# Mutating a minibinder against the chaperone SycN

The target is the type III secretion chaperone SycN from Alcaligenaceae: MSSPAAILQQFGEAAGIAGLRFDARGQAVFRTMPGRLLGVEQADREMLVYAALPVRYDSSDWLLRACKRAHHSRLGDWPVQPALREYDGIPHLLALVRLDERDFTETRLRQTLEYLSQWLDALDSEP

The starting binder has 81 residues: SEEEVEELKEEIKELMEKLKKLVEKYNKTPSGKDKKKAEKEVEKQLKKVLKTMKKLLAVATGLQISKVGDVLQKILDKFFQ

Here is the predicted structure of the unmutated complex.
Amino acid sequence: MSSPAAILQQFGEAAGIAGLRFDARGQAVFRTMPGRLLGVEQADREMLVYAALPVRYDSSDWLLRACKRAHHSRLGDWPVQPALREYDGIPHLLALVRLDERDFTETRLRQTLEYLSQWLDALDSEP
Amino acid sequence: SEEEVEELKEEIKELMEKLKKLVEKYNKTPSGKDKKKAEKEVEKQLKKVLKTMKKLLAVATGLQISKVGDVLQKILDKFFQ
Repeated sequence: MSSPAAILQQFGEAAGIAGLRFDARGQAVFRTMPGRLLGVEQADREMLVYAALPVRYDSSDWLLRACKRAHHSRLGDWPVQPALREYDGIPHLLALVRLDERDFTETRLRQTLEYLSQWLDALDSEP
Repeated sequence: SEEEVEELKEEIKELMEKLKKLVEKYNKTPSGKDKKKAEKEVEKQLKKVLKTMKKLLAVATGLQISKVGDVLQKILDKFFQ
């Protein structure tokens, strides 16, 4: 069983991101081609995995829209949790899942990030 | 600071309890003008919650943000019914 750090490194190598590693706070925030802001954070025995969408204006409305989407998809396979966070002073809407550390594999990480990115794309395209 | 985070968490908890009560009032209000008023009260309180959450975002870990988000989602699930 590989460590979270080794798994993150393996993912980064496959995605063309040299030296992808957790910082001192246990976070890794990065972009893949084609440019979605993505992140992983260690938290006790859980791994937080997320994708981020910049929402410069009306972040409250964006969070409410995201919570409504999460509410309607609650019976789905992936319990996406919306959240807000700032990067470089710009508010971002996060689509976040919690994984048990034992489920944190390179395949699972890749699949989760793709799903979260698509989840945000769908939200962003709604009228 | 750790003290600042705990103070913000307590403030958010109080604001969330008020939000929860406003959602309950909204759900009990019959359709019409009064329900639209109750809906606006929920929205106003939500803005207060989010304003305080933005302060927490500057100093909190992702886990702390996620736990607060769980509470908010549970309240909003009742609002969306």

The site combines a helical patch, including target L63, L64, C67 and H71, with strands carrying target E41, Q81, L84, R85, E86 and R98. The binder meets both through its second and third helices. All structures and effects described here come from computation, not from experiment.

## Trial 1: What do L57K and T61D do?

Predicted binding is far weaker, so the starting design stays. Binder L57, in helix 2, originally rests on target L84 and R85, while loop residue T61 grazes target E41 and R85. With both charges introduced, the binder cannot be placed reliably, leaving no new contacts to explain the loss.

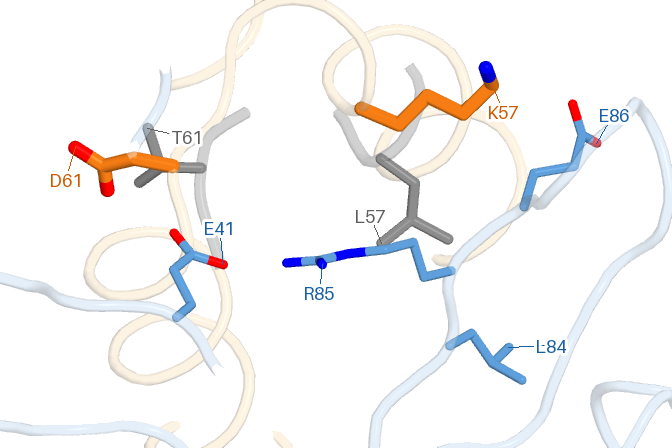
L57K and T61D near target E41, L84, R85 and E86, with old side chains gray, new ones orange and target residues blue. Dashes in these pictures mark polar contacts in a single prediction; the text follows the consensus of the predictions, so the two can differ.

## Trial 2: How do L63S and F80W fare?

The pair comes out far ahead in the prediction and is carried forward. In binder helix 3, S63 gives up leucine's packing on target A43 and only skims the strands. Binder W80 keeps phenylalanine's contacts with target C67, K68 and H71, but not L64. These contacts do not readily explain the gain, and neither mutation can be credited alone.

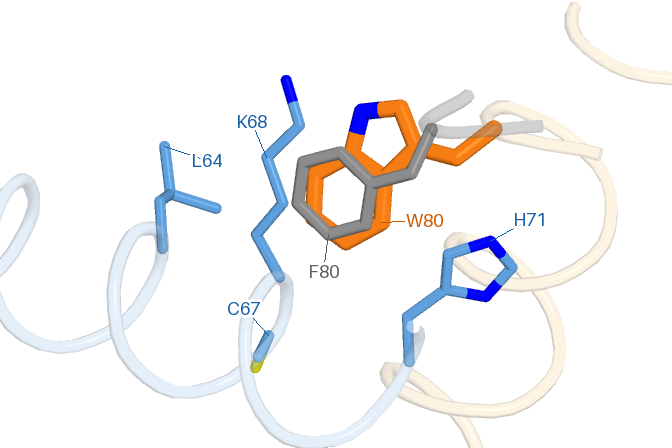
F80W beside target L64, C67, K68 and H71.

## Trial 3: What follows from L50Y and L57I?

Together they are predicted to be harmful and are dropped. In helix 2, binder L50 lies against target S60 and L64; tyrosine leaves L64 and hydrogen-bonds to target D58 and the S59 backbone. Binder I57 keeps leucine's partners and adds target P91. Meanwhile, binder S66 loses its hydrogen bonds to target Q81, so accommodating the pair may disturb helix 3.

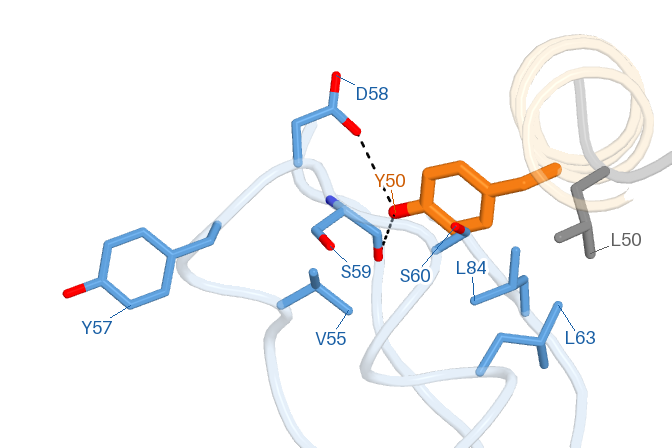
L50Y among target D58, S59, S60, L63 and L84.

## Trial 4: What happens with I65G and W80I?

Predicted binding is much weaker, and neither is kept. Binder I65, in helix 3, had leaned on target R85, and binder W80 on the helical patch. No dependable complex emerges, though shrinking both side chains plausibly removes packing, and glycine may loosen the helix.

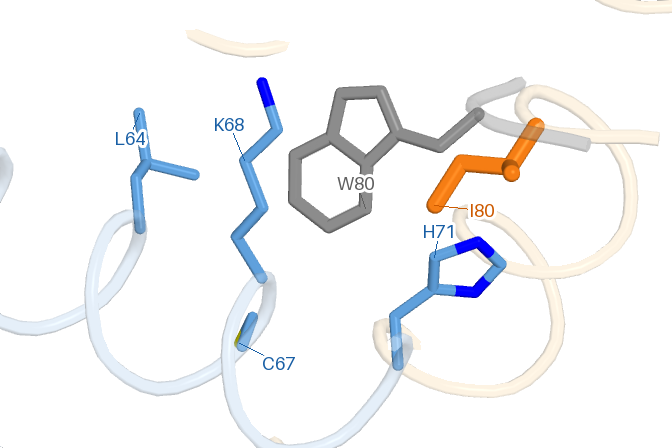
W80I, overlaid on the earlier design's pose, with target L64, C67, K68 and H71.

## Trial 5: What does L57G do alone?

Predicted binding is stronger, and G57 joins the best design so far. Leucine's packing on target L84, R85 and E86 gives way to a backbone-to-backbone hydrogen bond with E86, which binder A58 now also touches. Removing the side chain probably lets the main chain approach the target strand.

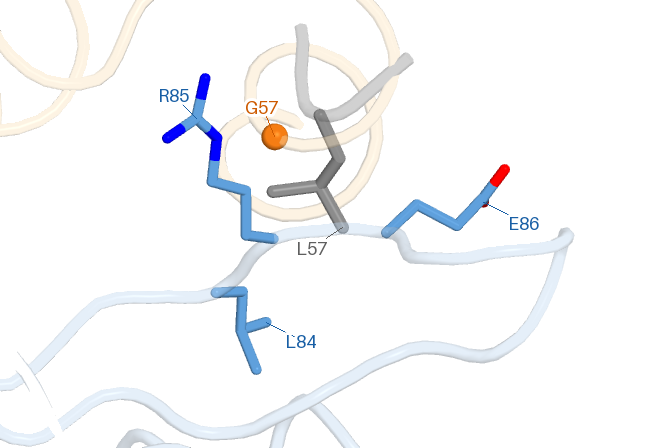
L57G next to target L84, R85 and E86.

## Trial 6: How do L50S and G69R compare?

They fall far behind in the prediction and are discarded. Binder position 50 trades hydrophobic contact with target L63 and L64 for a hydrogen bond to target S60. In helix 3, R69 reaches target Q81 and P82, where glycine had hardly any contact. Binder G57 loses its bond to target E86. Lost packing, arginine's bulk or both could be responsible.

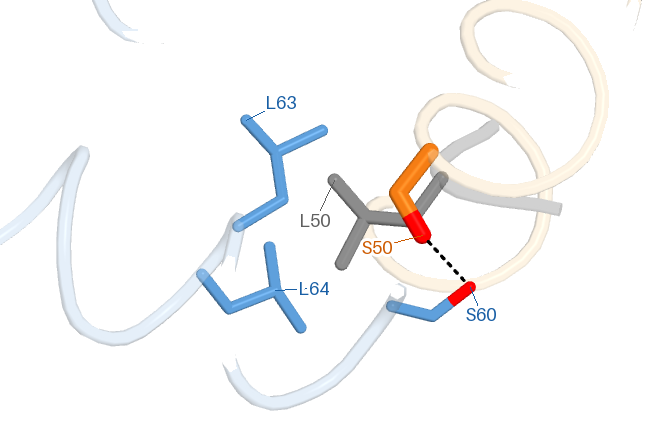
L50S facing target S60, L63 and L64.

## Trial 7: What about L76Y and W80Y?

This pair is predicted to be very harmful and is left behind. In helix 3, binder L76 touches target C67; tyrosine spreads onto target L64, K68 and H71 too. Binder Y80 loses tryptophan's packing on that patch, retaining only a backbone hydrogen bond to target H71. The two rings may compete for one surface.

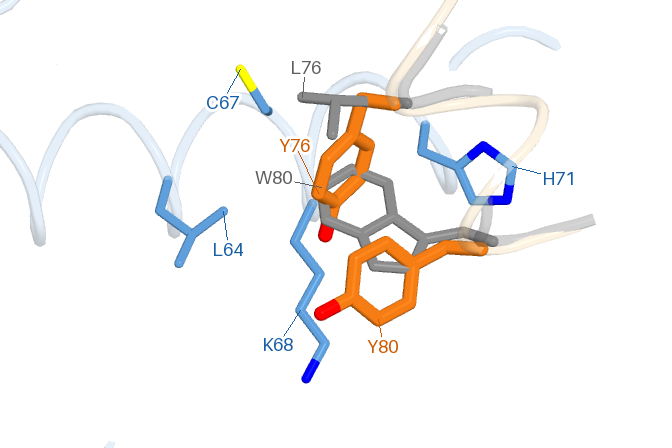
L76Y and W80Y with target L64, C67, K68 and H71.

## Trial 8: Where do G62F and D77N lead?

Predicted binding is weaker, so both helix 3 mutations are dropped. Binder F62 keeps glycine's backbone bond to target E41 and adds packing that includes target L48, Y50, L94 and L96. Binder N77, like aspartate, bonds to target H71. However, binder L50 loses target L64, and binder D70 its bond to target Q81. The ring may be too bulky, although its effect is not isolated.

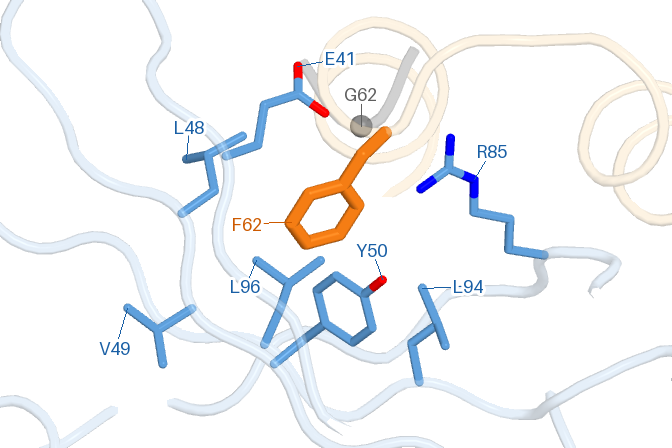
G62F amid target E41, L48, Y50, R85, L94 and L96.

## Trial 9: What comes of L50G and A60M?

The variant lands far behind in the prediction and is set aside. Binder G50 loses leucine's packing on target L63 and L64. In the loop, M60 makes a backbone hydrogen bond to target R85, which alanine only brushed. That bond seemingly cannot make up for the missing hydrophobic side chain.

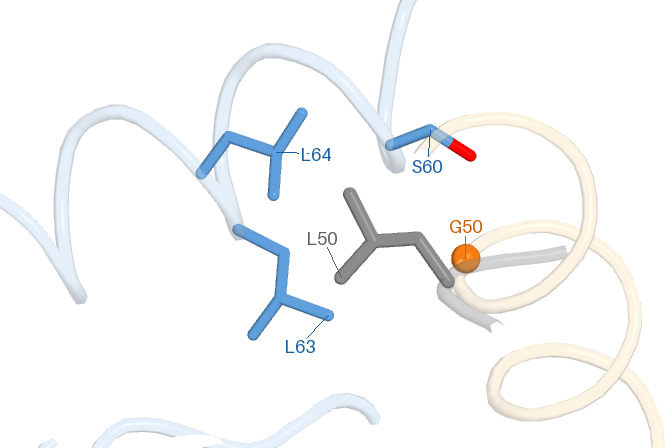
L50G opposite target S60, L63 and L64.

## Trial 10: How do Q73W and W80F turn out?

Predicted binding is far weaker, and the best design so far stands. In helix 3, binder Q73 hydrogen-bonds to the target C67 backbone; tryptophan replaces that bond with broad packing, including target A70, H71 and P82. Binder F80 keeps tryptophan's packing partners but loses its backbone bond to target H71. The lost polar contacts may outweigh the added surface.

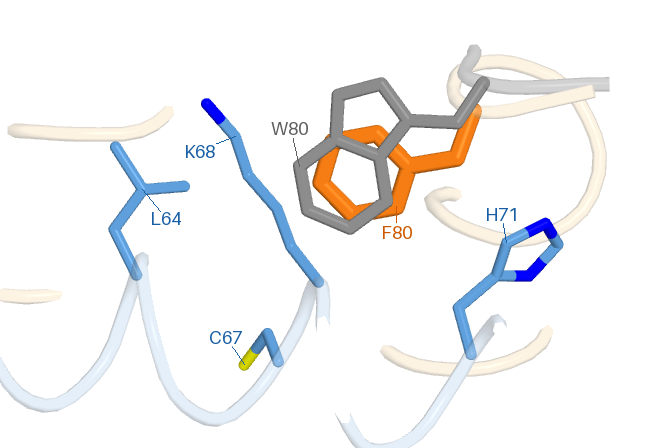
W80F against target L64, C67, K68 and H71.

## Trial 11: What is the effect of D70A and D77L?

They are predicted to be harmless, but bring no gain and are not kept. Binder A70 gives up aspartate's salt bridge to target R98 and hydrogen bond to target Q81. Binder L77 swaps a bond to target H71 for packing on target R74. These polar contacts may be worth little because water competes for them.

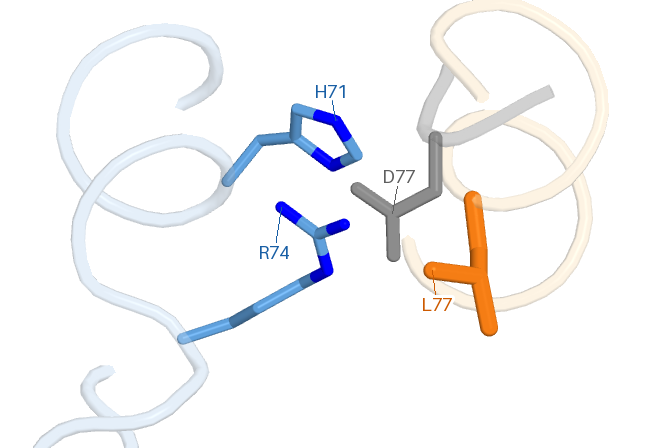
D77L near target H71 and R74.

## Trial 12: How do G62V and D70E perform?

The pair is predicted to be helpful and is carried forward. Binder V62 preserves the backbone bond to target E41 and adds packing on target E41, L48, Y50, R85 and L94. Binder E70 keeps the salt bridge to target R98 but not the bond to target Q81, while binder K67 gains a bridge to target D44. Valine may fill this largely hydrophobic spot with less crowding than phenylalanine, though neither is tested alone.

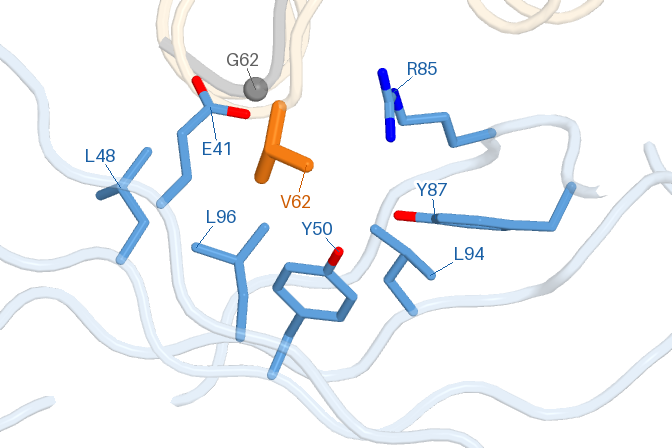
G62V among target E41, L48, Y50, R85 and L94.

## Trial 13: What do S66D and W80F do together?

Predicted binding is about the same, and neither is adopted. In helix 3, D66 exchanges serine's hydrogen bonds to target Q81 and R98 for a salt bridge with R98. The binder G69 backbone picks up target Q81, perhaps compensating. Binder F80 covers the same residues as tryptophan.

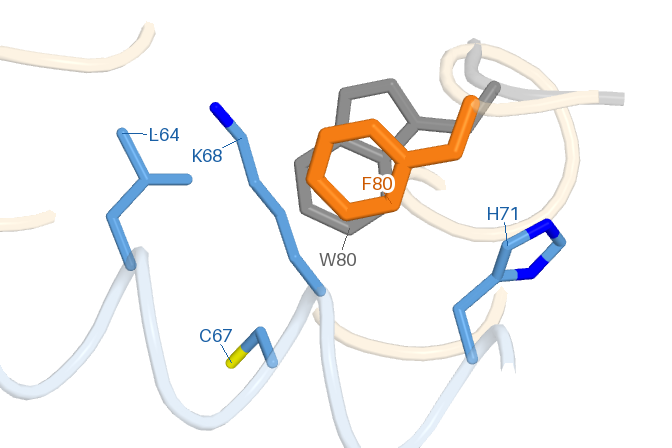
W80F alongside target L64, C67, K68 and H71.

## Trial 14: What happens with L46M?

It comes out level in the prediction, so leucine stays. In helix 2, methionine reaches target L64, which leucine only grazes, but binder K67 loses its bridge to target D44. These changes may be minor or may cancel.

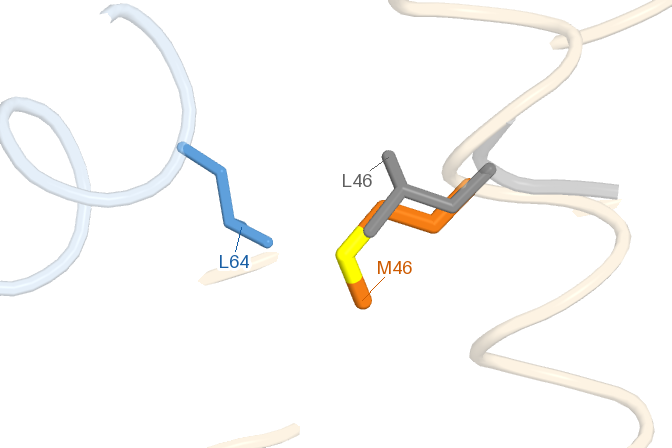
L46M beside target L64.

## Trial 15: How does S66D fare alone?

It is predicted to be harmless, with no advantage, and serine remains. Again a salt bridge to target R98 replaces serine's hydrogen bonds, and binder G69 bonds to target Q81. Comparison with trial 13 suggests that W80F is also roughly neutral here. That hints at larger roles for L63S in trial 2 and Q73W in trial 10, although the backgrounds differ.

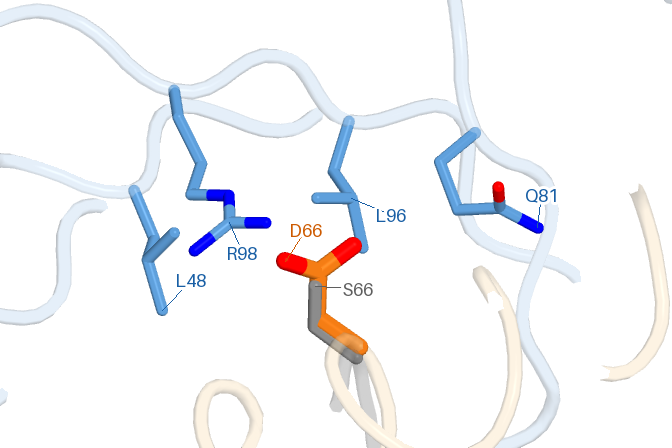
S66D with target L48, Q81, L96 and R98.

## Trial 16: What results from G57F and Q81P?

Predicted binding is weaker, and both are dropped. Binder F57 rests on target L84 but loses glycine's backbone bond to target E86. At the binder's tail, P81 gains a backbone bond to target H71, which glutamine scarcely reached. A side chain at binder position 57 may again hold the backbones apart.

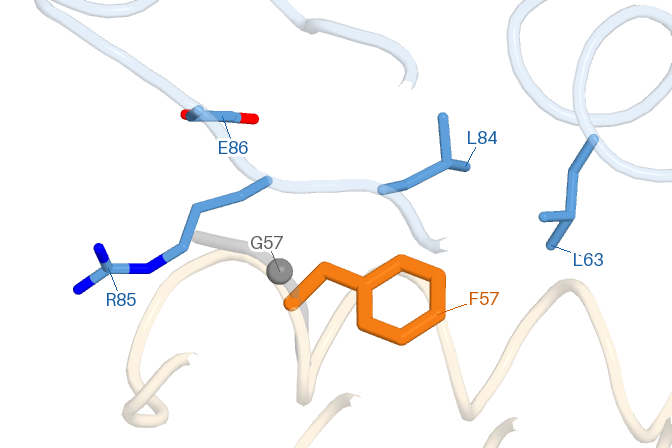
G57F near target L63, L84, R85 and E86.

## The design with L57G, G62V, L63S, D70E and F80W

The overall best, from trial 12, comes out far ahead of the start in the prediction: SEEEVEELKEEIKELMEKLKKLVEKYNKTPSGKDKKKAEKEVEKQLKKVLKTMKKLGAVATVSQISKVGEVLQKILDKFWQ

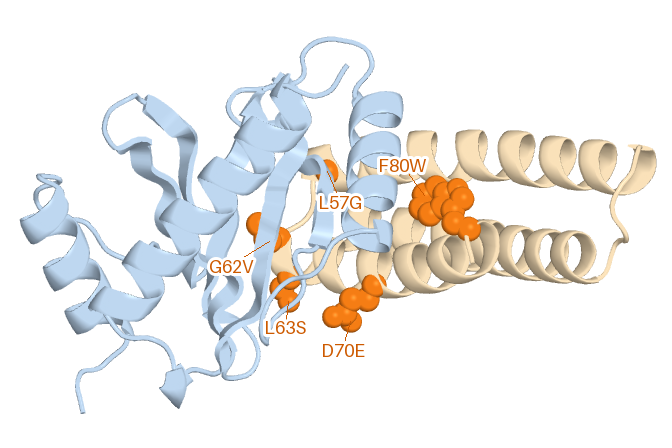
The final complex, with the target pale blue, the binder pale orange and side chains that differ from the start as orange spheres.

## What does SycN want from a binder?

Along the target's strands, the predictions favor small binder residues. The clearest case is glycine at 57, whose backbone bonds to target E86. Compact, hydrophobic valine at 62 and serine at 63 are also favored, each on evidence from paired mutations.

Against the target's helical patch, they favor keeping binder leucines at 50 and 76, a hydrogen-bonding glutamine at 73, and tryptophan or phenylalanine at 80. Binder positions 46, 66, 70 and 77 appear more tolerant.

The predictions disfavor combinations that put charges at binder positions 57 and 61, shrink 65 and 80, replace leucine at 50 with a tiny or polar residue, or add aromatic rings at 50, 57, 62, 73 or 76. Extra contact alone does not ensure stronger predicted binding.